Nanobody substitutions against ketohydroxyglutarate aldolase

The target is ketohydroxyglutarate aldolase from Agromyces.

Target sequence: MSEPDAPGGRRVHVTVTGRGVDDALADLRDAGLEVDEALRGLGIVTGRAAPDAVERMRGLPGVTVEPEDQVQLPPPDAPVQ

Starting nanobody, numbered sequentially along the chain: EVQLVESGGGLVQAGDSLRLSCTASGRIDSGDARAWFRQAPGKEREFVSVIDQARGATDYADSVRGRFSISADSAKNTVYLQMNSLKPEDTAVYYCAVIARRDGLINLLPSRVAHWGQGTQVTVSS

Structure prediction before any mutation:
Amino acid sequence: MSEPDAPGGRRVHVTVTGRGVDDALADLRDAGLEVDEALRGLGIVTGRAAPDAVERMRGLPGVTVEPEDQVQLPPPDAPVQ
Amino acid sequence: EVQLVESGGGLVQAGDSLRLSCTASGRIDSGDARAWFRQAPGKEREFVSVIDQARGATDYADSVRGRFSISADSAKNTVYLQMNSLKPEDTAVYYCAVIARRDGLINLLPSRVAHWGQGTQVTVSS
């Protein structure tokens, strides 16, 4: 459980609406979000989450989760044109 | 066609200030946000600051909060990043970005940036 960079962990963008950001942060962390930034003025939280954590977060009130779109892009070690 | 041109980078000493500018050469929707990202050697490009004029809001990464300030001059189609109390860890290429508003929301993932500038180098020596 010591935070391995599992293949299923990906960047996520979370929008919080209709509730306090700090309340949502507690729920997001409990669901498994590894928080990178909390932008309280915009209601945005960014971080990383495994697929099961994403599913748990989607069940939270006032939370919209957008995982980074992985449209079969080239490997990270190659420049994208 | 929108092109973003950053300027104002350079070599400074720790504790110095710099002001970056980013001018757009085309029309940017008034609903789009403008942002700064940075990328240090060997690291991923990371969020620095955003100005969302549609919501009247600005925000910052925790690592720069209180030291950096973002502003905009809409008449000049330009955003600025005032960087005070610079540290060696602020060394990076700084990129300005246009963040498209989709379904009333902005998304700050680098993969969702609508337009990137070419970048301007900031180097802070100790």

All structures and outcomes here are computed predictions, with no experimental check.

Trial 1 makes Asp52Phe in CDR2 and Asn107Ile in CDR3 of the starting nanobody, the first reference. Asp52 only grazes target Leu42, while Asn107 rests against target His13 and hydrogen bonds to Glu66. Predicted affinity falls, and the variant has no reliable pose. Isoleucine's side chain cannot donate a hydrogen bond, which may matter, although either substitution could be responsible.

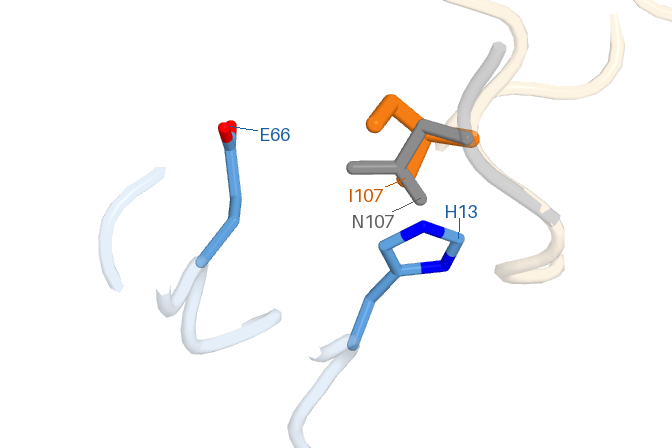
Asn107Ile, with the old side chain in gray, the new one in orange, and target His13 and Glu66 in blue. The close-ups each come from a single predicted structure, whose polar contacts are dashed; only those that persist from model to model count as bonds in the text.

Trial 2 pairs Asn107Gln with Leu109Tyr, also in CDR3, where the leucine lies against target Arg11, His13 and Glu68. The result is a predicted loss. The new contacts are uncertain, but glutamine may be too long to reproduce the bond to target Glu66, or the tyrosine hydroxyl may fit poorly.

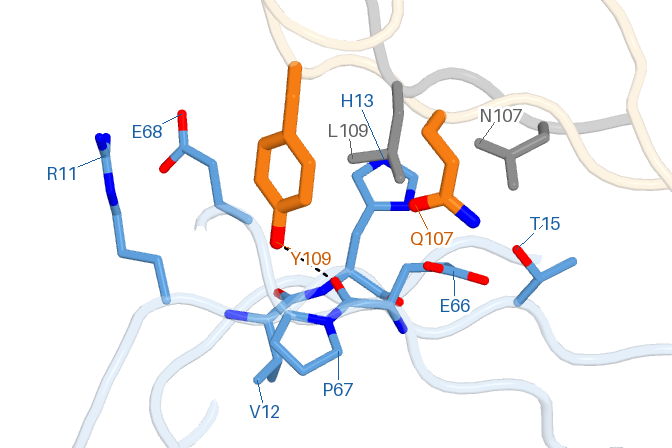
Leu109Tyr and Asn107Gln with target Arg11, His13, Glu66 and Glu68.

Trial 3 combines Asn107Phe with Pro110Gln, replacing a CDR3 proline that touches target Arg11. Computed binding goes down, leaving no dependable placement. Losing the polar side chain at 107 and loosening the loop at 110 are both plausible causes.

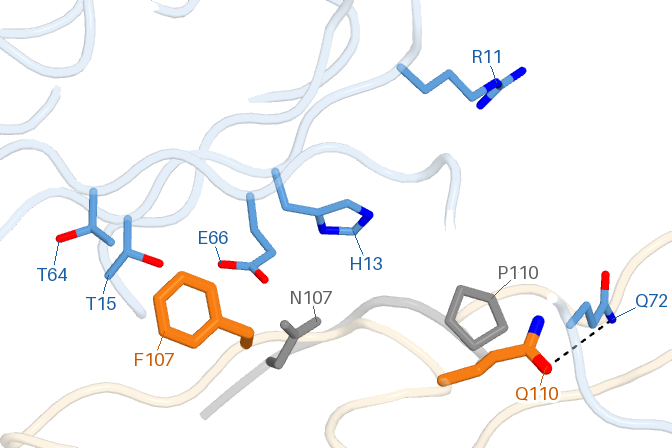
Asn107Phe and Pro110Gln with target Arg11, His13 and Glu66.

Trial 4 makes only Asp59Trp, at a CDR2 position that contacts target Leu39. Predicted affinity falls sharply. No trustworthy pose emerges, but a bulky indole probably cannot replace a small carboxylate beside this part of the target.

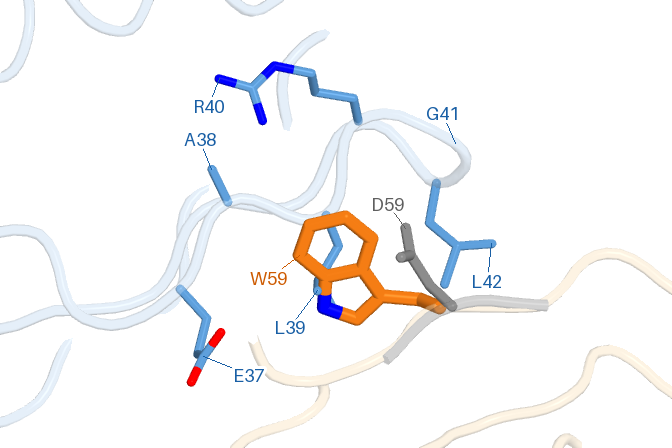
Asp59Trp laid onto the reference pose, beside target Glu37 through Leu42.

Trial 5 is Leu108Gly in CDR3. The leucine sits against target His13 and Ile44 and makes a backbone hydrogen bond with His13. The predicted loss is large, and the binder cannot be placed reliably. Glycine removes the nonpolar side chain and frees the backbone, so both packing and hydrogen bonding may suffer.

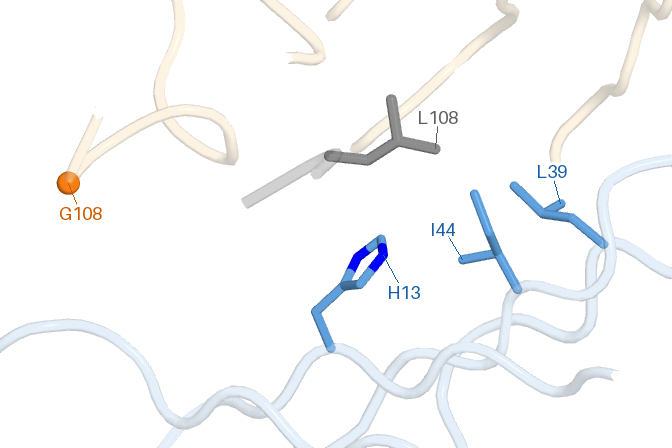
Leu108Gly laid onto the reference pose, with target His13, Leu39 and Ile44.

Trial 6 introduces Asn107Lys and Leu109Glu, where the old residues share target His13 and reach Glu66 and Glu68, respectively. The pair is predicted to destabilize the complex severely, and no clear pose remains. Glutamate at 109 may be repelled by target Glu68, and lysine may fit poorly despite its favorable charge near Glu66. The starting design is still the reference.

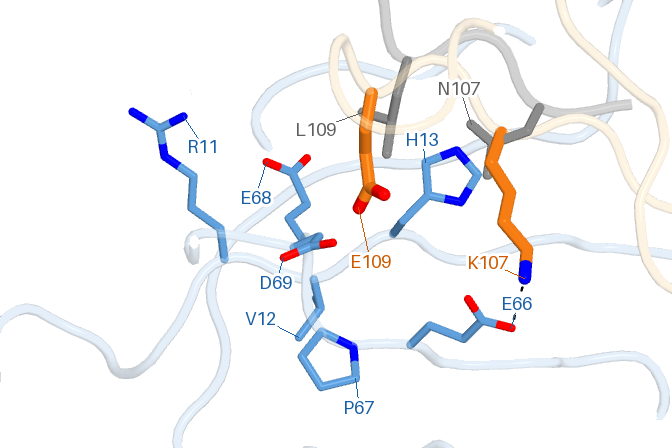
Leu109Glu and Asn107Lys with target Arg11, His13, Glu66 and Glu68.

Trial 7 makes Asn107Ser and Leu109Phe, replacing the same neighbors of target His13. Predicted affinity rises, and this variant becomes the reference. Ser107 keeps the hydrogen bond to target Glu66 but leaves His13. Phe109 retains the leucine's partners and adds target Val12, Glu66 and Pro67. Elsewhere, binder Asp59 gains hydrogen bonds to the target backbone at Arg40 and Leu42, while binder Ile106 loses its contacts and Glu44 its salt bridge to target Arg48. The broad phenyl ring is a likely source of the gain, though it is not tested alone.

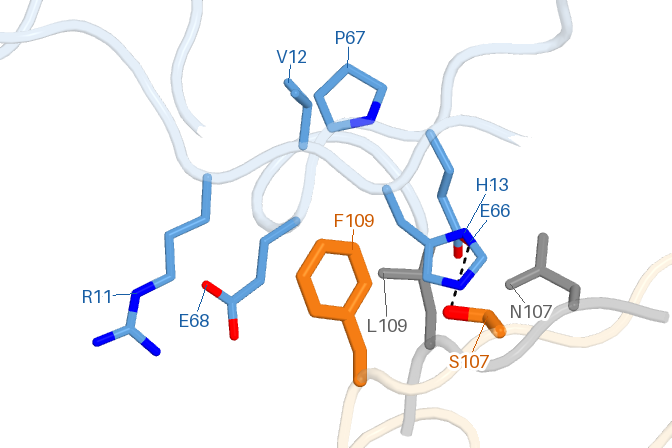
Leu109Phe and Asn107Ser with target Arg11 through His13 and Glu66 through Glu68.

Trial 8 makes Arg101Lys and Leu108Pro in CDR3. Arg101 has no persistent target partner, whereas Leu108 meets target His13 and Ile44. The predicted effect is strongly negative, with no credible pose. Proline lacks an amide hydrogen and constrains the chain, so it may disrupt the backbone bond with His13.

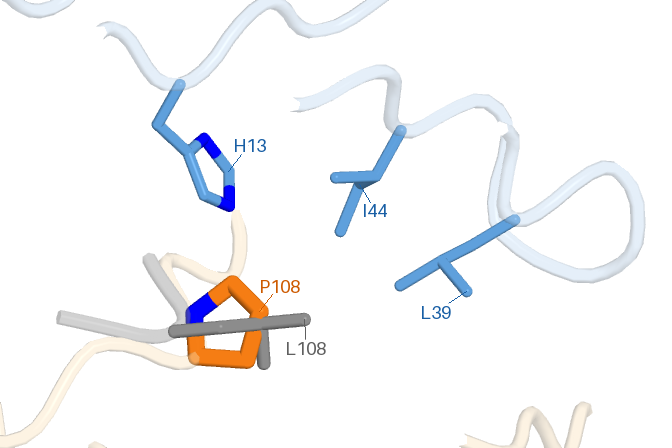
Leu108Pro laid onto the reference pose, with target His13, Leu39 and Ile44.

Trial 9 is Phe109Tyr, altering the ring that spans target Arg11 to His13 and Glu66 to Glu68. Computed binding goes down steeply, and the pose becomes uncertain. Since only a hydroxyl is added, the site probably lacks room or a hydrogen bond partner for it. That could also contribute to the loss in trial 2.

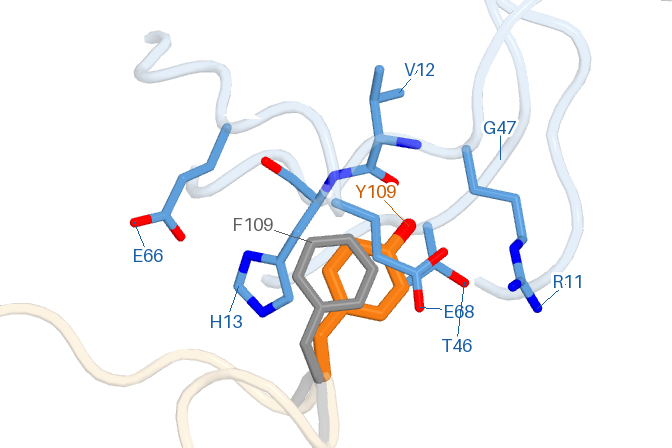
Phe109Tyr with target Arg11, Val12, His13, Thr46 and Glu68.

Trial 10 couples Arg55Gln in CDR2 with Phe109Arg at that same ring. Arg55 touches target Leu42 and hydrogen bonds to its backbone. A large predicted loss follows, without a reliable structure to explain it. Arginine at 109 would bring positive charge near target Arg11, although the shorter side chain at 55 may also cost something.

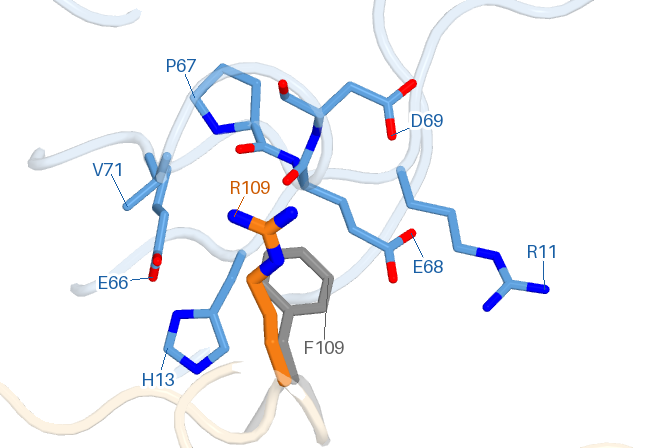
Phe109Arg laid onto the reference pose, with target Arg11, His13, Glu66 and Glu68.

Trial 11 makes Arg55Ile and Asp59Arg. Both old residues contact target Leu42, and Asp59 also touches Leu39 and hydrogen bonds to the backbone of Arg40, Gly41 and Leu42. Predicted affinity falls far below the reference, and the new contacts are unresolved. The carboxylate probably accepts bonds from the target loop's amide groups, a role that an arginine side chain cannot fill.

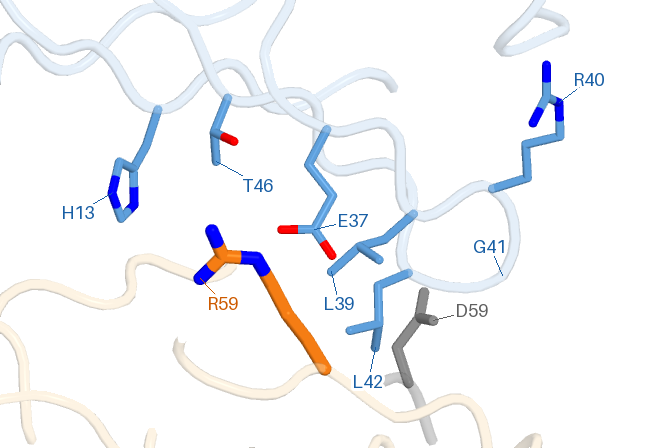
Asp59Arg with target Glu37 and Leu39 through Leu42.

Trial 12 replaces the same partners of that loop through Arg55Asn and Asp59Phe. This is predicted to destabilize the complex greatly, and yields no convincing pose. Phenylalanine cannot take over the aspartate's hydrogen bonds, an explanation consistent with tryptophan and arginine here. The contribution of position 55 remains unknown.

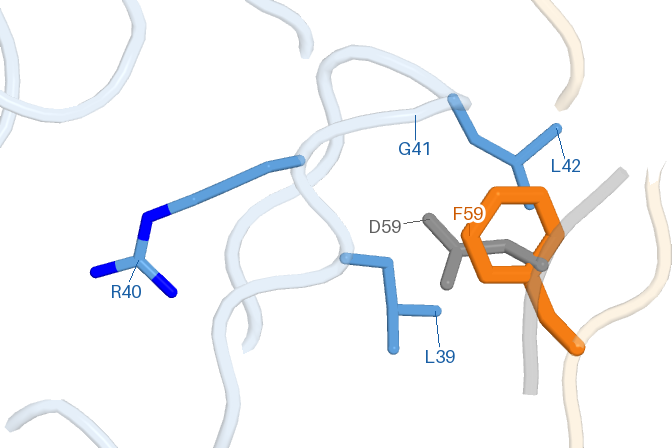
Asp59Phe with target Leu39, Arg40, Gly41 and Leu42.

Trial 13 makes Leu105Ile and Ser107Asn in CDR3. Leu105 lies on target Thr15 and Thr64, and Ser107 hydrogen bonds to target Glu66. The predicted effect is positive, so both substitutions enter the reference. Ile105 additionally reaches Glu66, while Asn107 keeps the hydrogen bond and regains target His13. Binder Phe109 gives up target Glu66 and Pro67, and Asp59 its packing against target Leu42. A closer fit around His13 and Glu66 may explain the gain, but neither substitution is isolated.

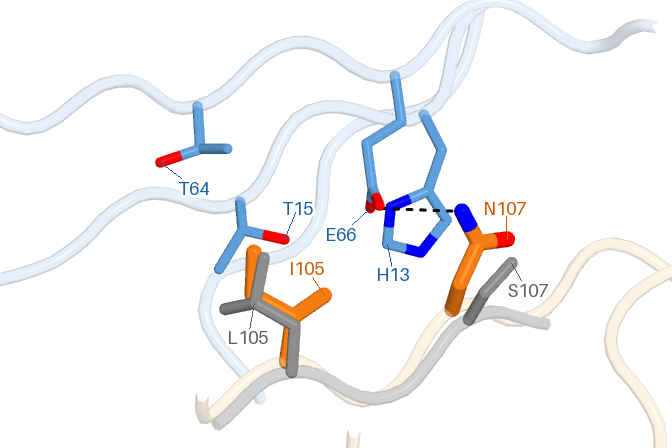
Leu105Ile and Ser107Asn with target His13, Thr15, Thr64 and Glu66.

Trial 14 is Leu108Ile. Here the leucine touches target Ile44 and has its backbone bond with His13. Computed binding goes up, giving a new reference. Ile108 preserves both interactions, and it and Phe109 now reach target Thr46, although binder Glu44 loses its salt bridge to target Arg11. Branching nearer the backbone probably suits these target strands, and may favor an extended conformation that glycine and proline support poorly.

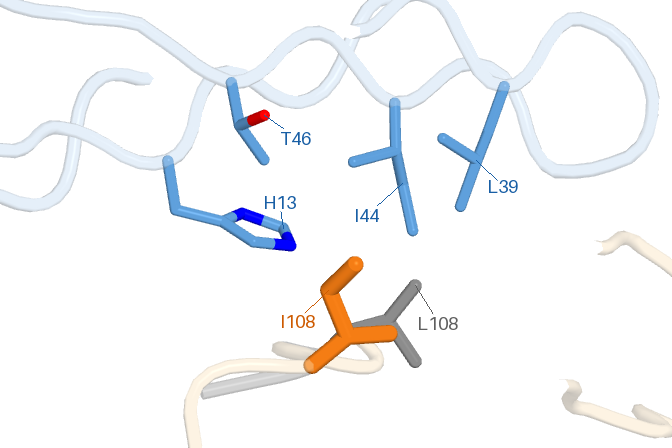
Leu108Ile with target His13, Leu39, Ile44 and Thr46.

Trial 15 combines Arg102Lys and Asn107Ser in CDR3. Arg102 makes no lasting contact, while Asn107 engages target His13 and Glu66. Predicted affinity falls sharply. Lys102 also lacks a steady partner, and Ser107 touches His13 without bonding to Glu66. Binder Ile105 loses Glu66 too, and Asp59 loses its bond to target Leu42. Serine does make the Glu66 bond in trial 7, so its shorter reach may leave it more dependent on its neighbors. An effect of Lys102 cannot be excluded.

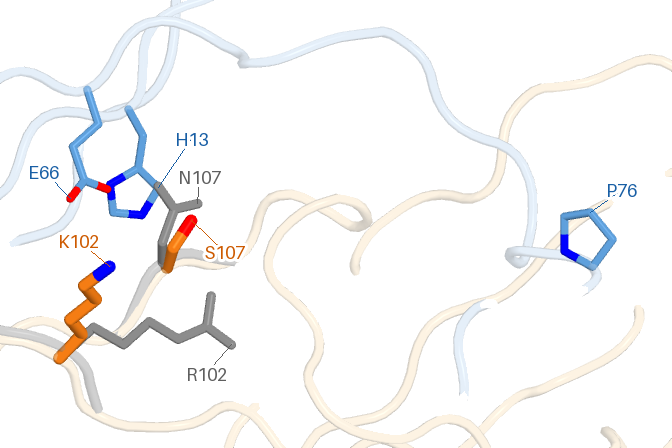
Asn107Ser and Arg102Lys with target His13, Glu66 and Pro76.

Trial 16 makes Ile105Leu and Phe109Leu. The isoleucine contacts target Thr15, Thr64 and Glu66, and the phenylalanine contacts target Arg11, Val12, His13, Thr46 and Glu68. The predicted loss is large. Leu105 retains only Thr15, and Leu109 loses Val12 and Thr46. Binder Glu44 recovers its salt bridges to target Arg11 and Arg48, but these apparently cannot offset the reduced packing.

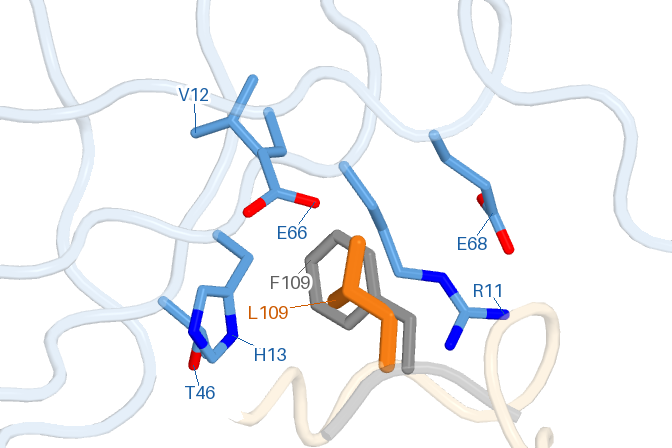
Phe109Leu with target Arg11, Val12, His13, Thr46 and Glu68.

Trial 17 makes Val113Ile and Ala114Val, at CDR3 positions with no consistent target contact. Predicted affinity is essentially unchanged, and the reference stays. Neither new side chain engages the target, which probably explains the result. Binder Asp29, Ala100 and Arg101 pick up contacts along target Pro76 to Ala78 without evident benefit.

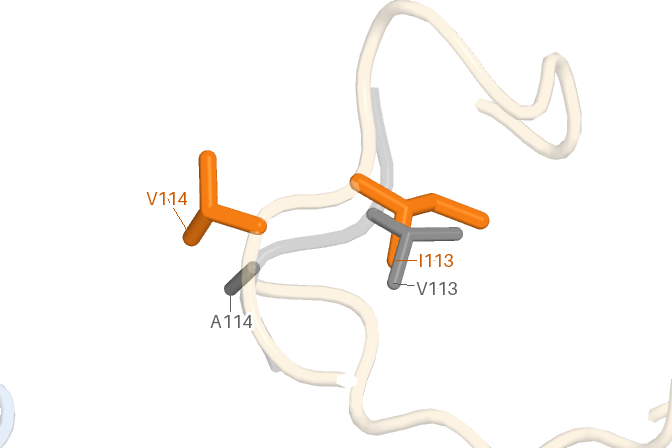
Ala114Val and Val113Ile, with the old binder laid onto the new pose.

The best design is the one from trial 14, carrying Leu105Ile, Leu108Ile and Leu109Phe. Its predicted affinity is far above that of the start, and its interface is modelled with confidence.

Final sequence: EVQLVESGGGLVQAGDSLRLSCTASGRIDSGDARAWFRQAPGKEREFVSVIDQARGATDYADSVRGRFSISADSAKNTVYLQMNSLKPEDTAVYYCAVIARRDGIINIFPSRVAHWGQGTQVTVSS

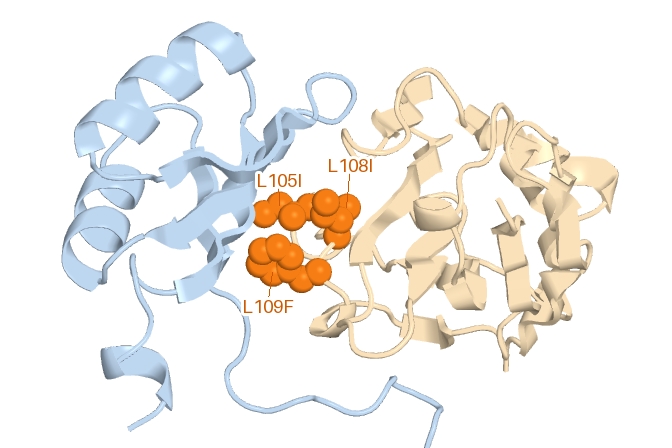
The final complex, with the target pale blue, the binder pale orange and side chains that differ from the start as orange spheres.

The predictions favor a CDR3 that lays closely fitting nonpolar side chains across the target's strands: isoleucine at 105 on target Thr15 and Thr64, isoleucine at 108 on Ile44 and Thr46 with a backbone bond to His13, and phenylalanine at 109 along Arg11 to His13. Of these gains, only that at 108 is isolated. Between them, binder Asn107 appears best suited to touch target His13 while bonding to Glu66, which also forms a salt bridge with binder Arg112.

In CDR2, the predictions favor a small acceptor, Asp59, facing the target backbone from Arg40 to Leu42. Binder Val50, Arg55 and Ala57 meet target Leu42, and framework Phe47 covers target Leu39, though none is tested alone. The single substitutions argue against tryptophan at 59, glycine at 108 and tyrosine at 109. With less certainty, the paired ones argue against other large residues at 59, long or nonpolar residues at 107, proline at 108 and either charge at 109.